Nanobody design against a SnoaL-like protein

The target is a SnoaL-like protein from Geodermatophilus: MTVSEQHDPVAAYGAAWLATDEQDRRALLARAWAPDGVYCDPLDLVTGREALAAHIAATQASLAGGRVEVTGEPTRHHDSALFHWRITDASGATVLTGLDVVQFDDAGRIRRLTGFFDDAPAAS

The starting nanobody, numbered sequentially along its chain rather than by an antibody scheme: QVQLQESGGGLVQAGGSLRLSCAASGSISGLKFAGWYRQAPGKQREFVAISTDRRTNYAGSVKGRFTISRDNAKNTVYLQMNSLEPEDTAVYYCNVHQESKWYWGQGTQVTVSA

A model of the two together, with the target as the first chain:
């Protein structure tokens, strides 16, 4: 049986945001991220694996024990995928949600990620 | 470098109001993300409110009572706190994101007495 040796790149990317060990994070990004891949959200534009690893670590530190998690199942077609995410604080309260659109390279790694923030939840 | 200074904390009776300010100084080119967090003794720092580009979000425990706002001309973010309760007692911290870095203030104490 031939099984794809390609790890699910969105899952590996999500795991990189949960990793606390620098070597583990770099290994996950090597599976998930193109060497010159571009990360773009409303706050930052970052190019390459090393810059992205540094960006993830700095963001984790700013969350004071919070987490960034990919939520639900990605929707994928051709060379693109869309997935949702959530940021929670240390107590598990939702801080922010949003979605990312990614494009893969020919090796199945993310070559570009464009992120967006969701609207604020409606007041009750 | 960016420095943040919170102010406006103090002692207030339950039901009262306070307005916190967080002034950013240094190399600032506008605030795109600003937030308020709080930490009570013996508890983890918890989310209170954030303001991003044209959006806000609040912790459920403060929604409807607290309002985050910004004055970008002054590089200042505010937290208007109404209907305060003893459970709101904490040190309040602001944070901002500026040029790929995160900055935190040193905090301002809010104490709400019964």
């Amino acid at each position: 049986m031939t099984v794809s040796e390609q790890h699910d790149p969105v899952a590996a990317y999500g795991a990189a945001w949960l990793a606390t060990d620098e070597q583990d994070r770099r290994a996950l990004l090597a599976r998930a991220w193109a060497p010159d891949g571009v990360y773009c959200d409303p706050l930052d534009l970052v190019t390459g694996r090393e810059a992205l690893a540094a960006h993830i670590a700095a963001t984790q530190a700013s969350l004071a024990g919070g987490r960034v998690e990919v939520t639900g199942e990605p929707t994928r077609h051709h060379d693109s995928a869309l997935f949702h995410w959530r940021i929670t604080d240390a107590s598990g309260a939702t801080v922010l949600t949003g979605l990312d659109v990614v494009q893969f390279d020919d090796a199945g790694r993310i070559r570009r990620l464009t992120g967006f923030f969701d609207d604020a939840p409606a007041a009750s | 470098q960016v420095q943040l200074q919170e102010s406006g904390g103090g002692l207030v009776q339950a039901g009262g109001s306070l307005r916190l300010s967080c002034a950013a100084s240094g190399s600032i080119s506008g605030l795109k993300f600003a937030g308020w967090y709080r930490q009570a003794p013996g508890k983890q720092r918890e989310f209170v409110a954030i303001s991003t580009d044209r959006r806000t979000n609040y912790a459920g425990s403060v929604k409807g009572r607290f309002t985050i706002s910004r004055d970008n001309a002054k590089n200042t973010v505010y937290l208007q706190m109404n209907s305060l309760e003893p459970e709101d007692t904490a040190v309040y911290y602001c944070n901002v994101h500026q040029e790929s870095k995160w900055y935190w203030g040193q905090g301002t104490q809010v104490t709400v007495s019964a």

All structures and outcomes here are predictions, with no affinity measurements behind them.

The nanobody's Phe33 (CDR1) and His97 (CDR3) rest on target Leu43, while its His97 and Ser100 hydrogen-bond to target Asp44 and its Trp102 meets target Ser62. CDR2 covers target Val95, Leu96 and Phe117 through Asp119. Framework residues Gln44 and Phe47 extend the interface to target Asp89 and Ala90.

Round 1 changes threonine 52 to serine, threonine 56 to leucine and histidine 97 to methionine. Thr52 lies against target Phe117, Thr56 grazes target Ala120, and His97 engages target Leu43 and Asp44. Against the parent, meaning the best design so far, this is predicted to be strongly deleterious. No reliable pose emerges, so the loss of the histidine's hydrogen bond is only a possible cause.

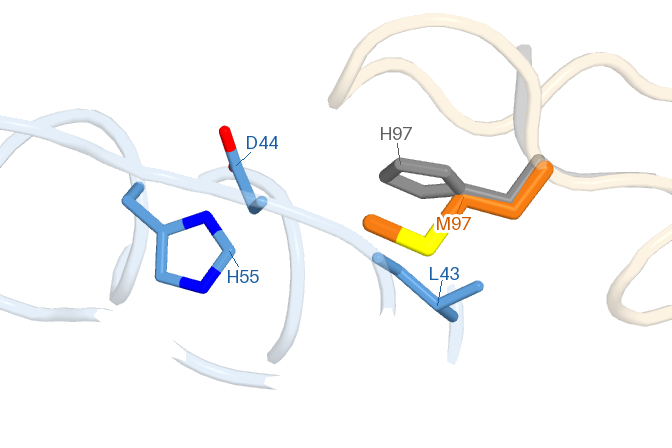
Histidine 97 to methionine near target Leu43, Asp44 and His55, with the old side chain gray, the new one orange and the target blue. The close-ups each come from a single predicted structure, whose polar contacts are dashed; the description keeps to bonds found in a majority of the models.

Round 2 changes asparagine 57 to phenylalanine, histidine 97 to asparagine and tryptophan 102 to serine. These contact, respectively, the target's Val95 backbone, Leu43 and Asp44, and Ser62. The prediction is strongly deleterious, with no dependable placement, perhaps because three separate footholds are disturbed together.

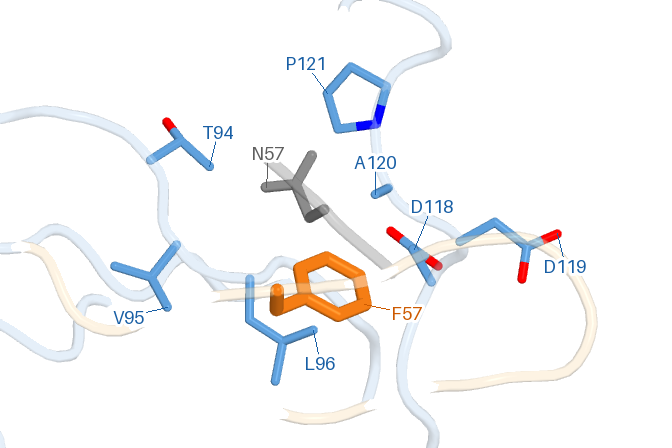
Asparagine 57 to phenylalanine near target Val95 and Leu96.

Round 3 changes arginine 55 to leucine and serine 100 to alanine. Arg55 lies along target Asp118 and Asp119, bonding to the former's backbone, and Ser100 bonds to target Asp44. The pair is predicted to be deleterious. Leu55 reaches target Leu96, Phe117 and Asp119, but this apparently cannot repay two lost hydrogen bonds.

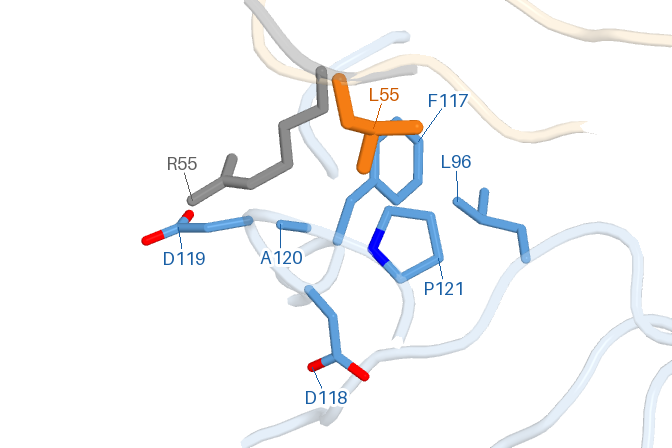
Arginine 55 to leucine near target Leu96, Phe117 and Asp119.

Round 4 changes arginine 54 to glutamine and glutamate 99 to arginine, where neither original has a steady target contact. This is predicted to be beneficial and becomes the parent. Gln54 brushes target Asp119, Arg99 brushes target Asp44, and framework Arg45 meets target Ala64. Replacing a negative charge near that Asp44 may help, though neither change is tested alone.

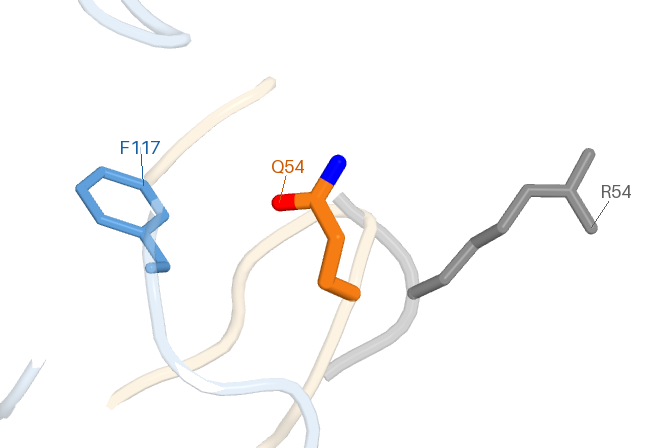
Arginine 54 to glutamine near target Phe117.

Round 5 changes phenylalanine 33 to leucine, glutamine 54 to arginine and arginine 55 to valine. Phe33 sits on target Leu43, Gln54 skims target Asp119, and Arg55 spans target Leu96, Asp118, Asp119 and Pro121. The set is predicted to be strongly beneficial and is carried forward. Arg54 now forms a salt bridge with target Asp119, which Val55 also touches, so a compact neighbor may free Arg54 to pair with that acid. Elsewhere, Ser100 trades its side-chain hydrogen bond from target Asp44 to target His55 and gains a backbone bond with target Thr59.

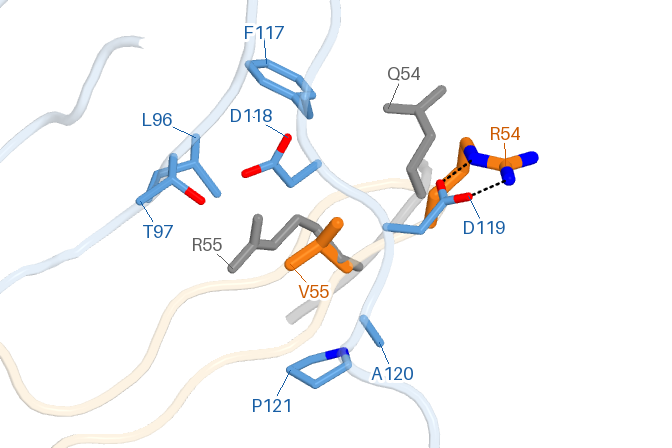
Arginine 55 to valine and glutamine 54 to arginine near target Asp118 and Asp119.

Round 6 changes leucine 33 to asparagine and arginine 99 to histidine. Leu33 contacts target Leu43, and Arg99 just reaches target Asp44. The predicted effect is strongly deleterious. Asn33 keeps its partner, but His99 has no steady contact and Ser100 leaves target His55. A polar amide is probably a poor match for the target's leucine, and the lost charge may also matter.

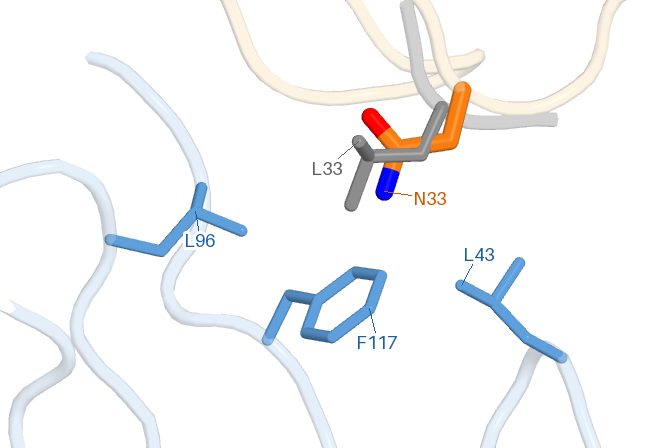
Leucine 33 to asparagine near target Leu43, Leu96 and Phe117.

Round 7 changes lysine 32 to arginine, arginine 54 to glycine and lysine 101 to arginine. Lys32 leans on target Leu43, Arg54 pairs with target Asp119, and Lys101 grazes target Ala58 and Ser62. The result is predicted to be neutral, and the parent stays. Arg32 bonds to the backbone of target Pro42 and Arg101 settles against target Ala58, possibly offsetting the lost salt bridge.

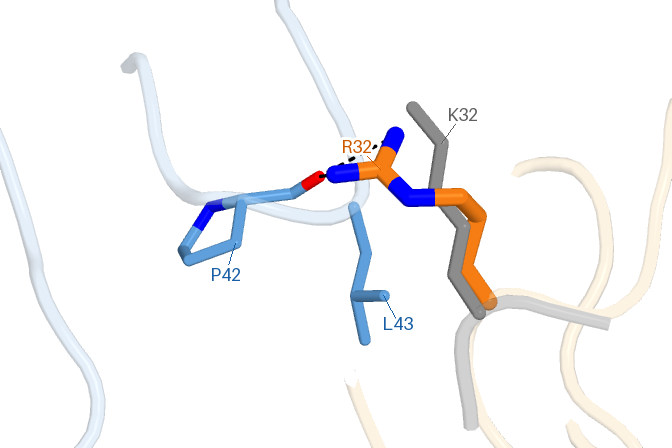
Lysine 32 to arginine near target Pro42 and Leu43.

Round 8 changes isoleucine 50 to tyrosine and tryptophan 102 to threonine. Ile50 covers target Val95 and Leu96, and Trp102 covers target Ser62 and Leu63. This is predicted to be strongly deleterious, leaving the pose uncertain. Tyrosine may crowd one patch while threonine underfills the other.

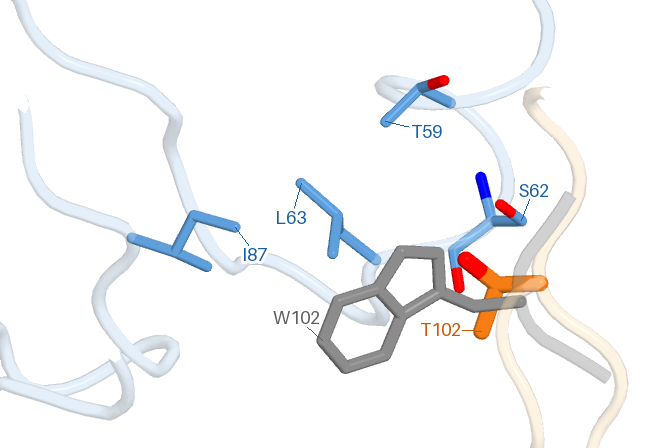
Tryptophan 102 to threonine, overlaid on the parent's pose, near target Ser62 and Leu63.

Round 9 changes leucine 33 to glutamate and serine 100 to arginine. Leu33 meets target Leu43, while Ser100 hydrogen-bonds with target Asp44, His55 and Thr59. The prediction is strongly deleterious, without a trustworthy complex. A charge against the target's leucine and bulk in the serine's niche are both plausible causes.

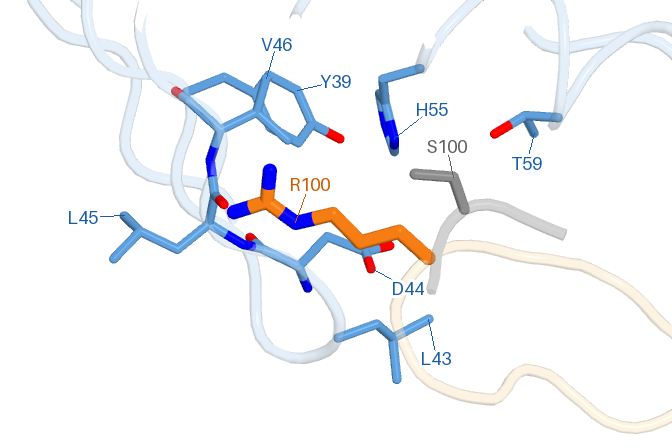
Serine 100 to arginine, overlaid on the parent's pose, near target Asp44, His55 and Thr59.

Round 10 changes threonine 52 to isoleucine, valine 55 to threonine and asparagine 57 to arginine. Their respective target partners are Phe117, Asp119 and the Val95 backbone. Together the changes are predicted to be deleterious. Each new residue keeps its partner, and they add target Leu43, Ala120 and Leu96, respectively, so the contacts do not explain the decline.

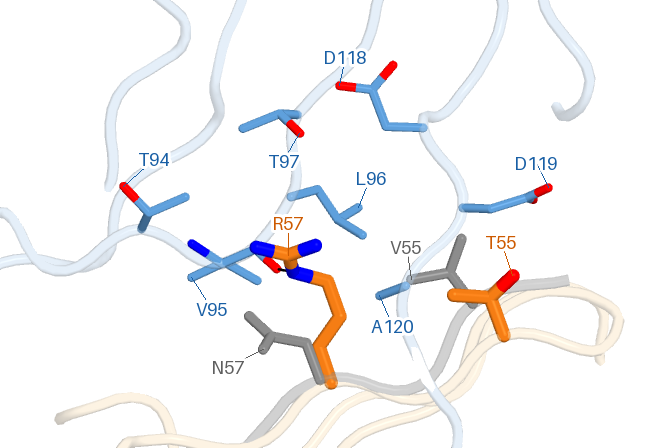
Asparagine 57 to arginine and valine 55 to threonine near target Val95, Leu96 and Asp119.

Round 11 changes isoleucine 50 to phenylalanine and lysine 101 to methionine. Ile50 rests on target Val95 and Leu96, while Lys101 only skims target Ala58 and Ser62. The pair is predicted to be strongly deleterious and cannot be placed reliably. Since the lysine touches so little, the ring at position 50 is the likelier cause.

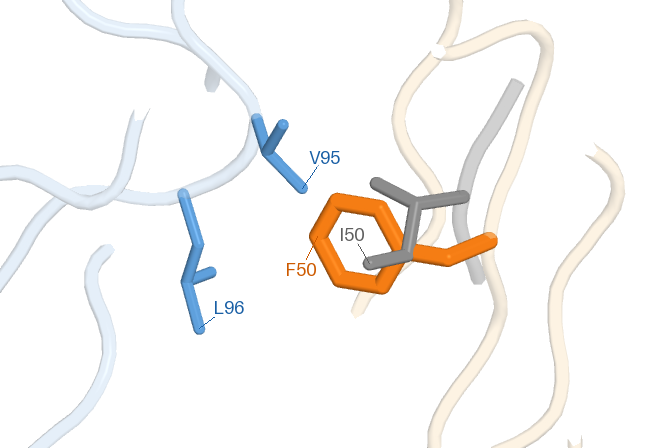
Isoleucine 50 to phenylalanine near target Val95 and Leu96.

Round 12 changes isoleucine 50 to phenylalanine, valine 55 to threonine and arginine 99 to tyrosine. On the target, the first touches Val95 and Leu96, the second Asp119, and the third, faintly, Asp44. This is predicted to be strongly deleterious. An aromatic at position 50 again accompanies an unresolved pose, suggesting limited room there.

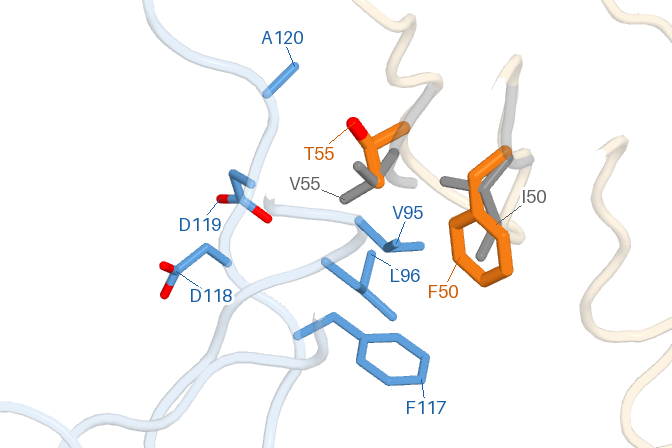
Valine 55 to threonine and isoleucine 50 to phenylalanine, overlaid on the parent's pose, near target Val95, Leu96 and Asp119.

Round 13 changes leucine 33 to tyrosine and asparagine 57 to serine, at the contacts with target Leu43 and the target Val95 backbone. The predicted effect is strongly deleterious. Both contacts survive, yet Ser100 loses target His55 and a backbone bond with target Thr59, so the harm may come indirectly through CDR3.

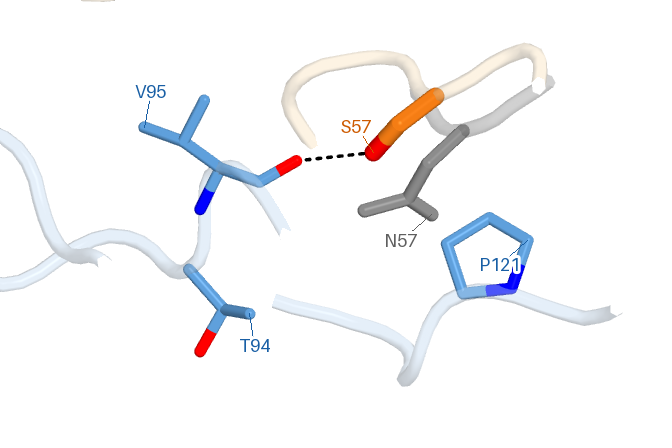
Asparagine 57 to serine near target Thr94 and Val95.

Round 14 changes histidine 97 to phenylalanine and serine 100 to alanine. Their side chains hydrogen-bond to target Asp44 and His55, respectively. The pair is predicted to be strongly deleterious. Phe97 still lies against target Leu43 and Ala100 against target His55, but both side-chain bonds vanish. Packing alone seems insufficient in this polar patch.

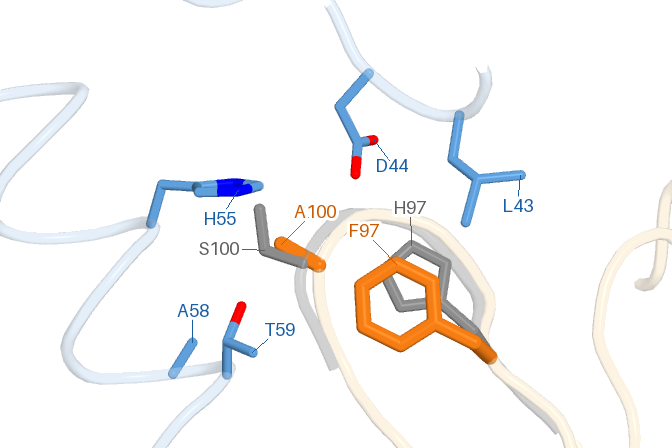
Serine 100 to alanine and histidine 97 to phenylalanine near target Leu43, Asp44 and His55.

Round 15 changes leucine 33 to phenylalanine and tryptophan 102 to phenylalanine. Leu33 touches target Leu43, and Trp102 lies across target Ser62 and Leu63, its backbone bonding to that serine. This is predicted to be beneficial and becomes the parent. Those contacts persist, and framework Lys63 gains target Ala123. The smaller ring at 102 may fit better, but the credit cannot be divided between the changes.

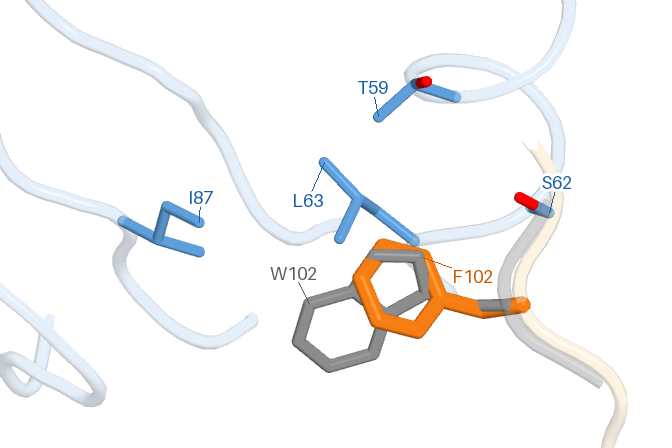
Tryptophan 102 to phenylalanine near target Ser62 and Leu63.

Round 16 changes valine 55 to isoleucine and phenylalanine 102 to tryptophan. Val55 lightly touches target Leu96 and Phe117 through Ala120, and Phe102 covers target Ser62 and Leu63. The prediction is strongly deleterious. Ile55 packs more closely, but Trp102 exchanges target Leu63 for Leu43, and Ser100 loses target His55. Earlier parents accommodate the tryptophan, so enlarging both positions may be what shifts the fit.

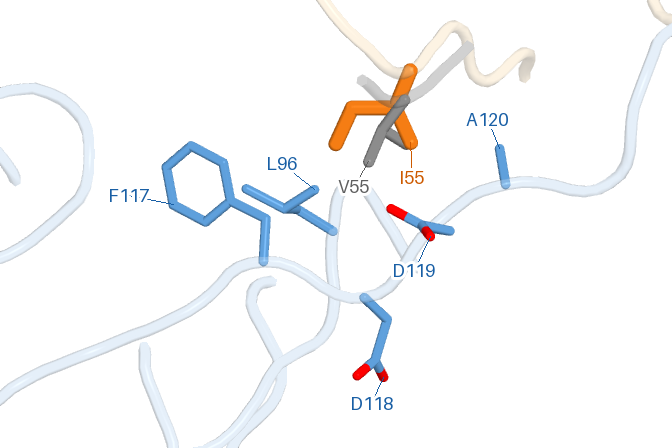
Valine 55 to isoleucine near target Phe117, Asp118 and Asp119.

Round 17 changes phenylalanine 33 to isoleucine and phenylalanine 102 to leucine. The first ring meets target Leu43, the second target Ser62 and Leu63. This is predicted to be strongly deleterious, with no credible pose. Leucine is tolerated at 33, so suspicion falls on isoleucine's branching or the missing ring at 102.

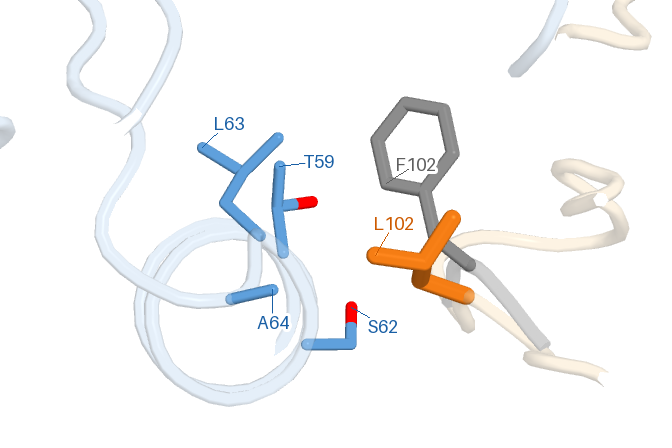
Phenylalanine 102 to leucine, overlaid on the parent's pose, near target Ser62 and Leu63.

Round 18 changes asparagine 57 to threonine and phenylalanine 102 to leucine. Asn57 bonds to the target Val95 backbone, and Phe102 rests on target Ser62 and Leu63. The pair is predicted to be strongly deleterious. As with every nonaromatic residue tried at 102, the placement is uncertain, suggesting that a ring matters there.

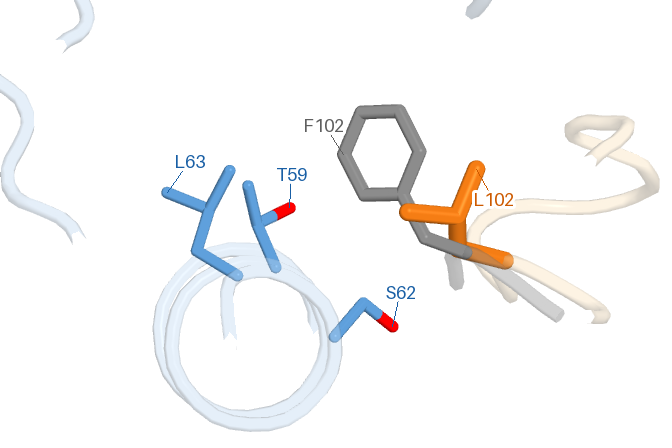
Phenylalanine 102 to leucine near target Thr59, Ser62 and Leu63.

The best design comes from round 15: QVQLQESGGGLVQAGGSLRLSCAASGSISGLKFAGWYRQAPGKQREFVAISTDRVTNYAGSVKGRFTISRDNAKNTVYLQMNSLEPEDTAVYYCNVHQRSKFYWGQGTQVTVSA

Its net changes are arginine 55 to valine, glutamate 99 to arginine and tryptophan 102 to phenylalanine. Together they are predicted to be strongly beneficial relative to the start, and the interface is modelled with confidence.

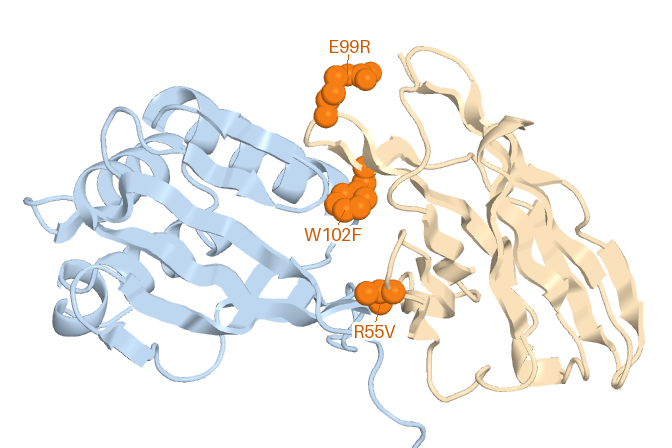
The whole final complex, with the target pale blue, the nanobody pale orange and side chains that differ from the start as orange spheres.

The predictions favor well-fitted hydrophobic side chains on the binder: phenylalanine or leucine at 33 against target Leu43, isoleucine at 50 against target Val95, and an aromatic, preferably phenylalanine, at 102 against target Ser62 and Leu63. Around these they favor hydrogen bonds from His97 to target Asp44, Ser100 to target His55 and Thr59, and Asn57 to the target Val95 backbone. Near the target's aspartates they lean toward Arg99, a compact Val55 and Arg54, though the latter's salt bridge appears replaceable.

They disfavor rings at 50, polar or charged groups at 33, nonaromatic residues at 102, and losing the side-chain hydrogen bonds at 97 and 100. Because every round combines changes, each single-position preference remains an inference.